Tuning a helical minibinder against an RHS repeat protein

The target is an RHS repeat protein from a Deltaproteobacteria bacterium, possibly just one domain of it. The binding site spans an acidic helix near the N-terminus, a stretch of strand with its adjoining loop, and a helical region rich in arginine.

Target sequence: MEETGLEVLLEELEMRYEYDATGRIAGTRNGGILPRFVLGRSREGCLWRFRVDLPAESLKAISRLAGREKGFPIETVGSPRPPERLVMIERLLSQNGVAARARREDVTRGGVSVAELWIID

Starting binder sequence: MIEILKKIIKILKEILEPLFKIKKKLEKKLKKVKNSKNHDKELEEEIEEMIETVQYLIGAVAEKIFRTKKKLKKLEN

Here is the predicted structure of the unmutated complex.
């Protein structure tokens, strides 16, 4: 297997969402709600995406939090703990008056969890 | 063109491995700094900034590998 967890996340994000030229979420491929923010977490670290309509300057703090987020704890066999910085990301997104609460979706390959998505609509 | 893309993927994977190792070392150092009696907040923040930068690079290299692999698949079929 030549796939890293980051490559799996990239495939999953590509399959779920349509992106504009700057790499922001502009649409969904499954007809669902267009999320404001998605954080993908794998063993190799995190990837994240913002909705196209969010102001760039207000996202700087969120990008720093996401970029400092650890990947899956290698030493944990059970369910990994939620991303440590996710609560603060939720708070920053909630400042616009629309409540921000992340929901988790597992990403599996061959019945094995290899990554996860935390989605804020 | 196919052989060039395969070489690019190989080089990018070779760059990615040291980045993972650097990130691990920085995370270990961060843990030590956080646990020290003289909790140096400036050093802690500096290490966190380094981790952020390395993670950005890891993401960029991984994305380039992803895009290059897609281009290669189109050419091989």
């Amino acid at each position: 297997m030549e796939e890293t967890g980051l490559e799996v996340l990239l495939e999953e994000l590509e399959m779920r969402y349509e992106y504009d030229a700057t790499g922001r979420i502009a649409g969904t491929r499954n007809g669902g709600i267009l999320p404001r923010f998605v954080l993908g977490r794998s063993r190799e670290g995190c990837l994240w995406r913002f909705r196209v309509d969010l102001p760039a300057e207000s996202l700087k703090a969120i990008s720093r939090l996401a970029g400092r987020e650890k990947g899956f704890p290698i030493e944990t066999v059970g369910s990994p703990r939620p991303p440590e910085r996710l609560v603060m990301i939720e708070r920053l997104l909630s400042q616009n008056g629309v409540a921000a609460r992340a929901r988790r979706e597992d990403v599996t390959r061959g019945g094995v969890s290899v990554a996860e998505l935390w989605i804020i609509d | 063109m196919i052989e060039i893309l395969k070489k690019i993927i190989k080089i990018l994977k070779e760059i990615l491995e040291p980045l993972f190792k650097i990130k691990k070392k920085l995370e270990k150092k961060l843990k030590k700094v956080k646990n020290s009696k003289n909790h140096d907040k400036e050093l802690e923040e500096e290490i966190e900034e380094m981790i952020e930068t390395v993670q950005y690079l890891i993401g960029a290299v991984a994305e380039k590998i992803f895009r290059t692999k897609k281009k290669l698949k189109k050419l091989e079929n």

All structures and mutational effects described here come from computer modelling, not experiment. The binder has 77 residues and initially engages mostly through its second helix. At one end of that helix, its Glu45, Glu48 and Glu52 form salt bridges with target arginines. Toward the other, its Ala62, Glu63 and Phe66 rest against the target's Leu6 and Leu10, while nearby lysines pair with target glutamates. Each mutant is compared with the parent, the best design up to that point, and every mutation is in the binder.

We begin with Glu48Arg. In the parent, Glu48 lies against the target's Arg68 and forms a salt bridge with its Arg85. Predicted affinity falls, and the mutation is dropped. The model cannot place this mutant with confidence, so its contacts are unknown. Putting a positive charge among arginines is a plausible cost, at least in this sequence.

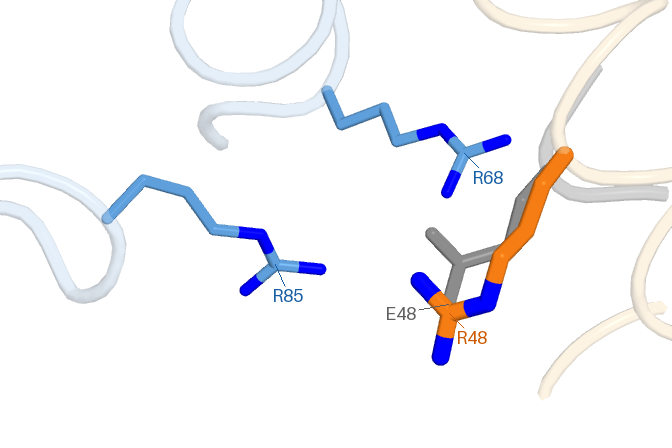
Glu48Arg beside the target's Arg68 and Arg85, with the old side chain in gray, the new one in orange and target residues in blue. In every panel, a dashed line is a polar contact in that particular model; the text follows the consensus of the predictions, so the two can differ.

Glu49Asp shortens a second-helix side chain that only grazes the target's Arg68. Predicted binding is essentially unchanged, so the parent stays. Asp49 does form salt bridges with the target's Arg64 and Arg68, but exposed ion pairs may earn little more than they cost in lost hydration.

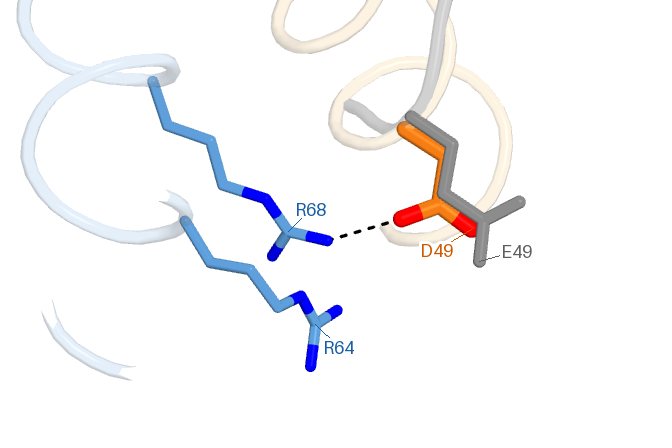
Glu49Asp with the target's Arg64 and Arg68.

The next mutant combines Glu48Tyr and Glu52Thr. Glu48 pairs with the target's Arg85, while Glu52 leans on the target's Arg64 and pairs with its Arg68. The combination is expected to hurt and is set aside. Tyr48 still lies against the target's Arg68, but Thr52 scarcely reaches the surface, and both positions lose their salt bridges. Removing acids from a basic patch probably explains the result, though the blame cannot be divided.

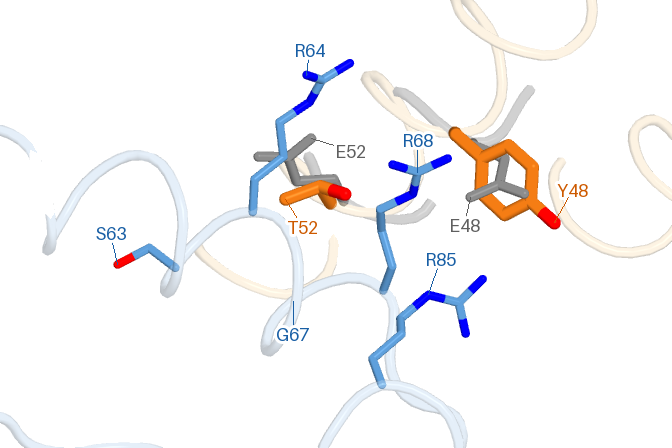
Glu52Thr and Glu48Tyr near the target's Arg64, Arg68 and Arg85.

Lys24Arg and Glu49Arg come together. Lys24, on the first helix, has no lasting contact with the target, and Glu49 just brushes the target's Arg68. Predicted affinity holds about level, and neither is kept. Each arginine is as detached as the residue it replaces, which suggests that position 49 is peripheral enough to tolerate either charge.

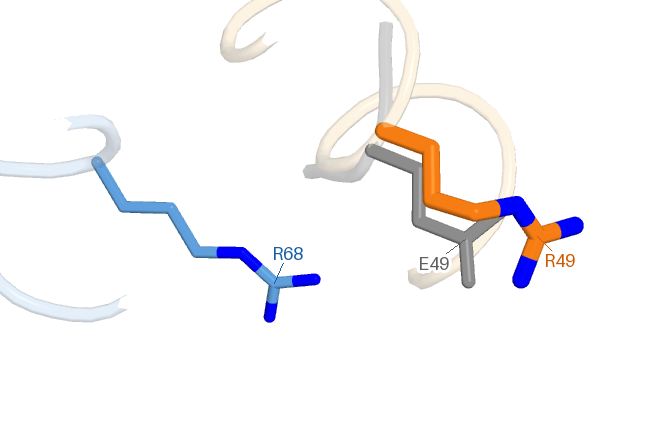
Glu49Arg next to the target's Arg68.

Now consider Glu48Gln with Gln55Glu. Glu48 supplies the bridge to the target's Arg85, and Gln55 sits in light contact with the target's Glu44, Gly45, Cys46 and Gly67. Predicted binding is sharply reduced, and the parent is retained. No reliable pose emerges, so any explanation is tentative. Position 48 loses its charge, while position 55 gains one near the target's Glu44 and backbone carbonyls, to which a carboxylate cannot donate a hydrogen bond.

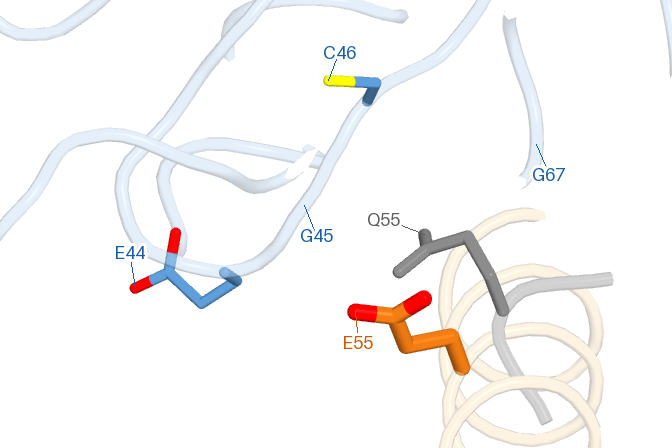
Gln55Glu among the target's Glu44, Gly45, Cys46 and Gly67.

Another mutant pairs Lys23Arg with Glu48Arg. Lys23, on the first helix, skims the target's Glu44 and Gly45, and Glu48 still holds its bridge to the target's Arg85. Predicted affinity rises, and this becomes the parent. Arg23 hydrogen-bonds to the backbone of the target's Glu44, and the binder's Gln55 to that of the target's Gly67, although the binder's Phe20 leaves the target's Leu6. Arg48 sits close to the like charge of the target's Arg85. Since Glu48Arg alone was unfavorable in the same parent, Arg23 probably makes the difference, its guanidinium group being well suited to reaching backbone carbonyls.

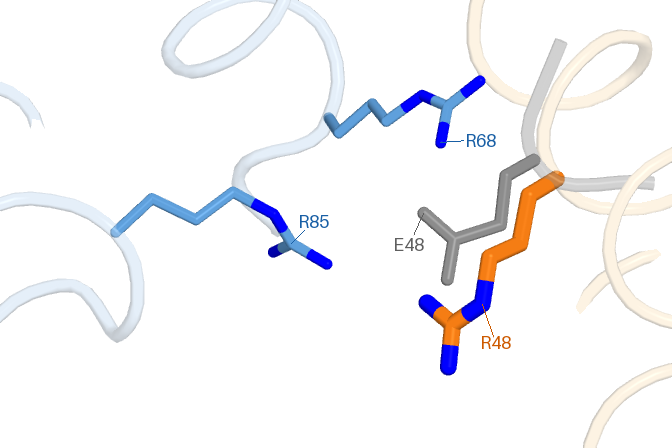
Glu48Arg, here in the double mutant, with the target's Arg68 and Arg85.

Lys31Glu and Ile65Lys alter one residue on each helix. Lys31 makes no steady contact, and Ile65 only just meets the target's Glu7. Binding is predicted to weaken, so both are discarded. Yet Lys65 forms a salt bridge with the target's Glu7, Glu31 edges toward its Lys70, and the binder regains packing on the target's Leu6 and Leu10. These contacts do not explain the loss. One possibility is that Ile65 helps hold the binder's own helices together.

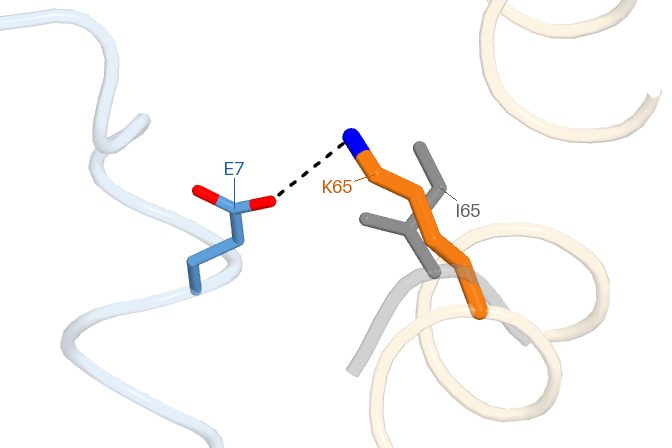
Ile65Lys facing the target's Glu7.

Phe20Ile and Glu27Phe both lie on the first helix, where Phe20 rests on the target's Glu44 and Glu27 has no stable partner. The pair is expected to help, and both are carried forward. Ile20 keeps the contact with the target's Glu44, while Phe27 settles against the target's Lys70. The binder's Arg23 trades its hydrogen bond for packing on the target's Gly45, which the binder's Gln55 now also meets. An aromatic ring suits the long hydrocarbon stem of a lysine and may extend the interface, but neither mutation is tested alone.

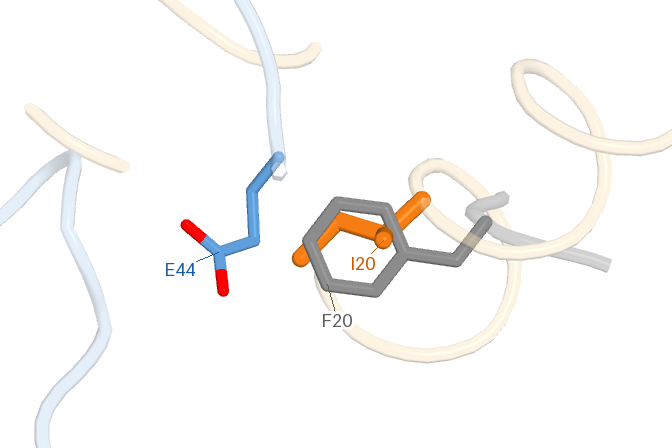
Phe20Ile against the target's Glu44.

Glu49Asp returns, this time with Gly59Val. Glu49 grazes the target's Arg68, and Gly59, lacking a side chain, hardly meets the target's Leu47. Predicted binding is improved, giving a new parent. Asp49 again bridges to the target's Arg64 and Arg68, and Val59 packs against its Leu47. The binder's Tyr56 also comes to rest on the target's Trp48, and the binder's Gln55 bonds to the backbone of the target's Glu44. Because Asp49 made little difference in an earlier parent, filling a hydrophobic gap with valine is the likelier source of the gain.

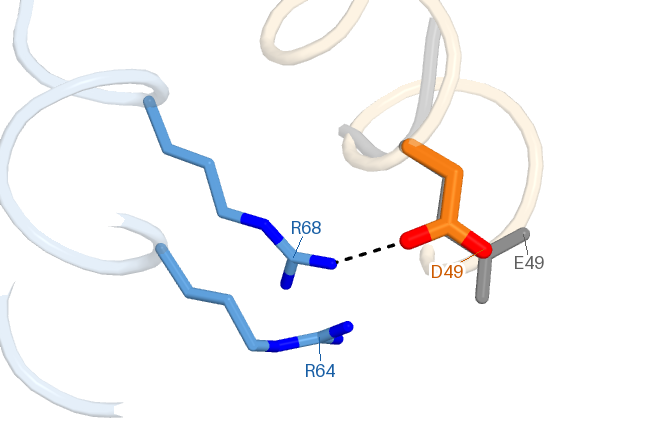
Glu49Asp, here in the double mutant, with the target's Arg64 and Arg68.

Gln55Asn removes one methylene from a residue that now hydrogen-bonds to the backbone of the target's Glu44 and Cys46 and presses against its Gly45 and Gly67. Predicted affinity goes up, and the mutation is adopted. Asn55 keeps just the bond to the target's Cys46. Elsewhere, the binder's Lys13 gains a hydrogen bond to the backbone of the target's Met1, and the binder's Glu52 packs on the target's Gly67. The shorter amide may let the helices seat more comfortably while still satisfying the strand.

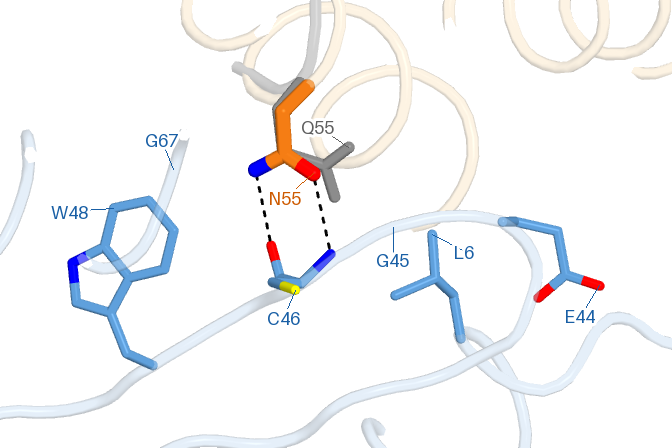
Gln55Asn surrounded by the target's Glu44, Gly45, Cys46, Trp48 and Gly67.

Tyr56Arg and Ala62His change two residues that rest on hydrophobic target side chains, Trp48 and Leu6 respectively. Together they are expected to hurt badly, and the parent stands. Arg56 makes only glancing contact with the target's Trp48 and Ser63. His62 stays on the target's Leu6, but the first helix loses its hold on the target's Met1. Lost aromatic packing, crowding by the larger histidine, or both could be responsible.

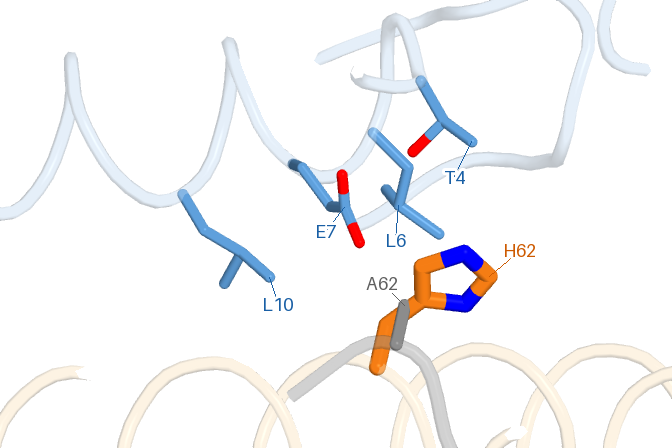
Ala62His near the target's Thr4, Leu6, Glu7 and Leu10.

Next come Arg48Tyr and Phe66Glu. Arg48 lies along the target's Arg68, near its Arg85, and Phe66 covers the target's Leu10 and Glu11. Predicted affinity drops steeply, and neither is retained. Tyr48 looks comfortable, packing on both arginines and hydrogen-bonding to the target's Arg85. Glu66, however, lands among the target's Glu3, Glu7 and Glu11. Replacing a hydrophobic ring with a repelled charge is the more likely culprit, though the pairing prevents certainty.

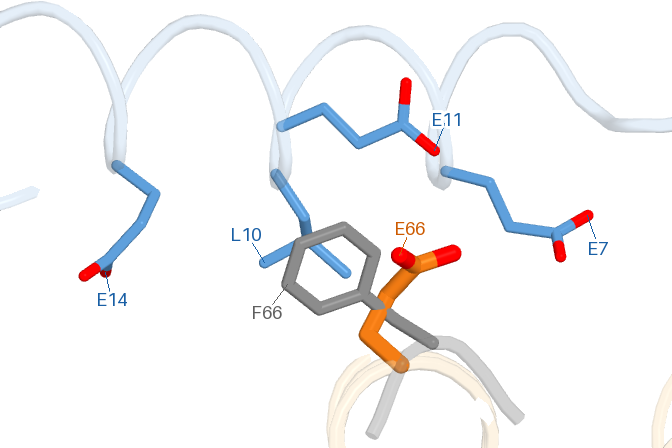
Phe66Glu by the target's Glu7, Leu10, Glu11 and Glu14.

Leu16Trp enlarges a first-helix residue that packs against the target's Met1. Predicted binding is greatly reduced, so leucine stays. Trp16 reaches the target's Thr4, Leu6 and Glu44 instead, while the binder's Lys13 loses its hydrogen bond to the target's Met1 and the binder's Glu17 loses contact with it. The bulky indole appears to displace the target's N-terminus, and its new contacts do not make up for that.

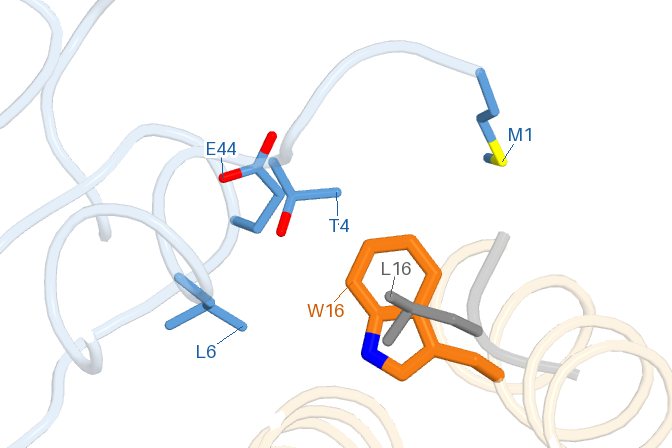
Leu16Trp with the target's Met1, Thr4, Leu6 and Glu44.

Asn55Asp keeps the shape of the side chain bonded to the backbone of the target's Cys46, but swaps amide for carboxylate. The result is a large fall in predicted affinity, and asparagine is kept. Asp55 finds no steady contact, and the backbone bonds from the binder's Lys13 to the target's Met1 and from the binder's Arg23 to the target's Gly67 disappear too. This position seems to need a neutral hydrogen bond donor, consistent with the earlier mutant containing Gln55Glu.

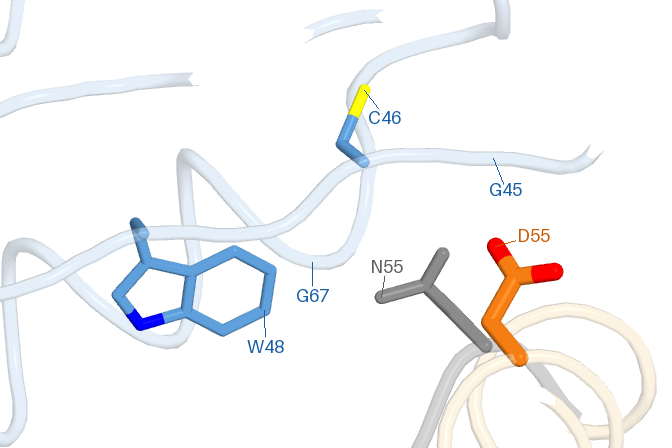
Asn55Asp near the target's Gly45, Cys46, Trp48 and Gly67.

Lys13Leu is combined with Glu52Asp. Lys13 packs on the target's Met1 and bonds to its backbone, while Glu52 lies on the target's Arg64 and Gly67 and bridges to its Arg64 and Arg68. Predicted binding suffers heavily, and the mutant is rejected. Leu13 still touches the target's Met1 but cannot hydrogen-bond through its side chain. Asp52 preserves the salt bridges, yet shifts its packing to the target's Arg68, and the binder's Asn55 loses its bond to the target's Cys46. Either the missing donor or the shorter acid may upset the fit.

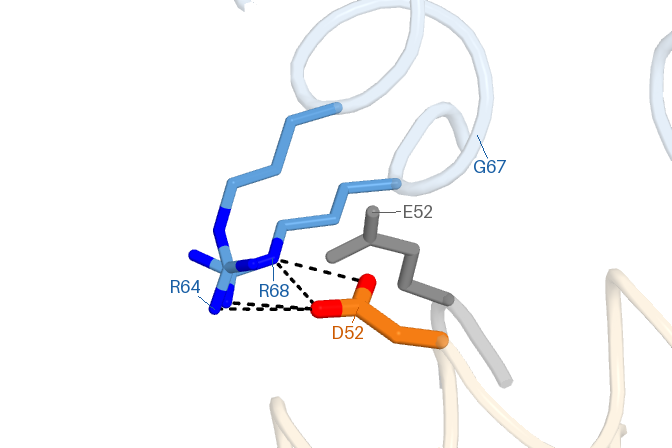
Glu52Asp with the target's Arg64, Gly67 and Arg68.

Val59Ile and Phe66Ile keep both positions hydrophobic. Val59 rests on the target's Leu47, and Phe66 on its Leu10 and Glu11. The pair is expected to hurt considerably and is not kept. Ile59 additionally reaches the target's Trp48 and Ile66 its Glu7, while the binder's Lys70 loses its salt bridge to the target's Glu14. The contacts explain this only partly. Isoleucine may be too large at position 59, or a poor substitute for a flat ring at position 66.

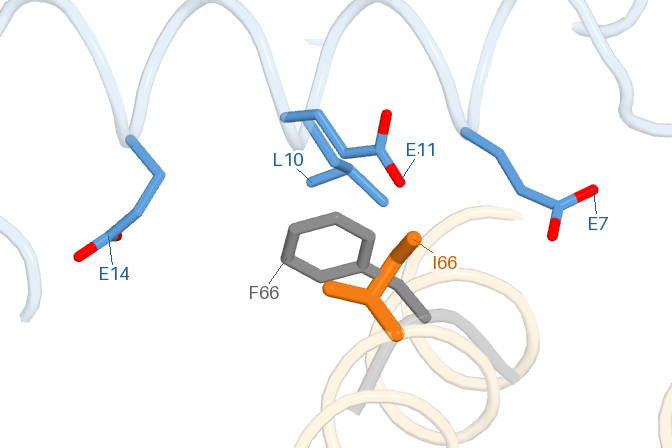
Phe66Ile against the target's Glu7, Leu10, Glu11 and Glu14.

The best design overall is the parent established by Gln55Asn, which also carries Phe20Ile, Lys23Arg, Glu27Phe, Glu48Arg, Glu49Asp and Gly59Val. Its predicted binding is far better than that of the starting binder, and its interface is modelled with confidence.

Final binder sequence: MIEILKKIIKILKEILEPLIKIRKKLFKKLKKVKNSKNHDKELEEEIRDMIETVNYLIVAVAEKIFRTKKKLKKLEN

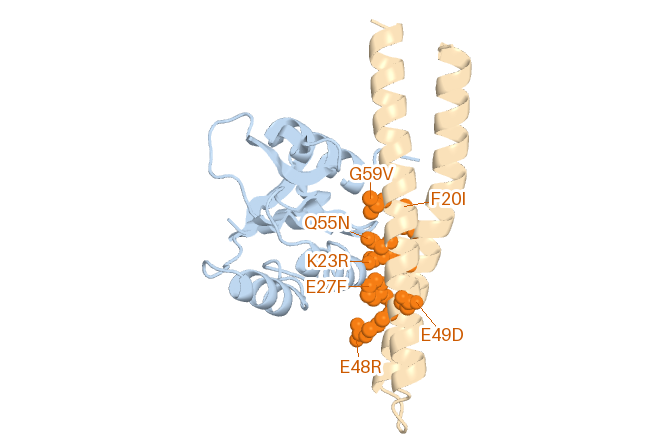
The whole final complex, with the target in pale blue, the binder in pale orange and side chains that differ from the start as orange spheres.

The predictions favor a binder whose second helix matches each part of the site. Acids, notably Glu45 and Glu52, face the target's Arg64 and Arg68, while position 49 is permissive. In the middle, the small neutral amide of Asn55 bonds to the backbone of the target's Cys46, with Tyr56 on the target's Trp48 and Val59 on its Leu47. Ala62 and Phe66 cover the target's Leu6 and Leu10, and the binder's Glu63, Lys69 and Lys70 pair with the target's Arg49, Glu7 and Glu14 respectively. On the first helix, the favored arrangement has Lys13 and Leu16 holding the target's Met1, Arg23 donating hydrogen bonds to the backbone of the target's Gly67 and Glu69, and Phe27 on the target's Lys70.

The predictions argue most clearly against an acid at binder position 55 and tryptophan at position 16. Paired mutations also caution against shortening Glu52, giving up the rings at 56 and 66, or enlarging 59 and 62. Arg48 is tolerated alongside Arg23 but is never shown to help by itself. Throughout, side chains that fit without disturbing their neighbors appear to matter more than extra salt bridges or added bulk.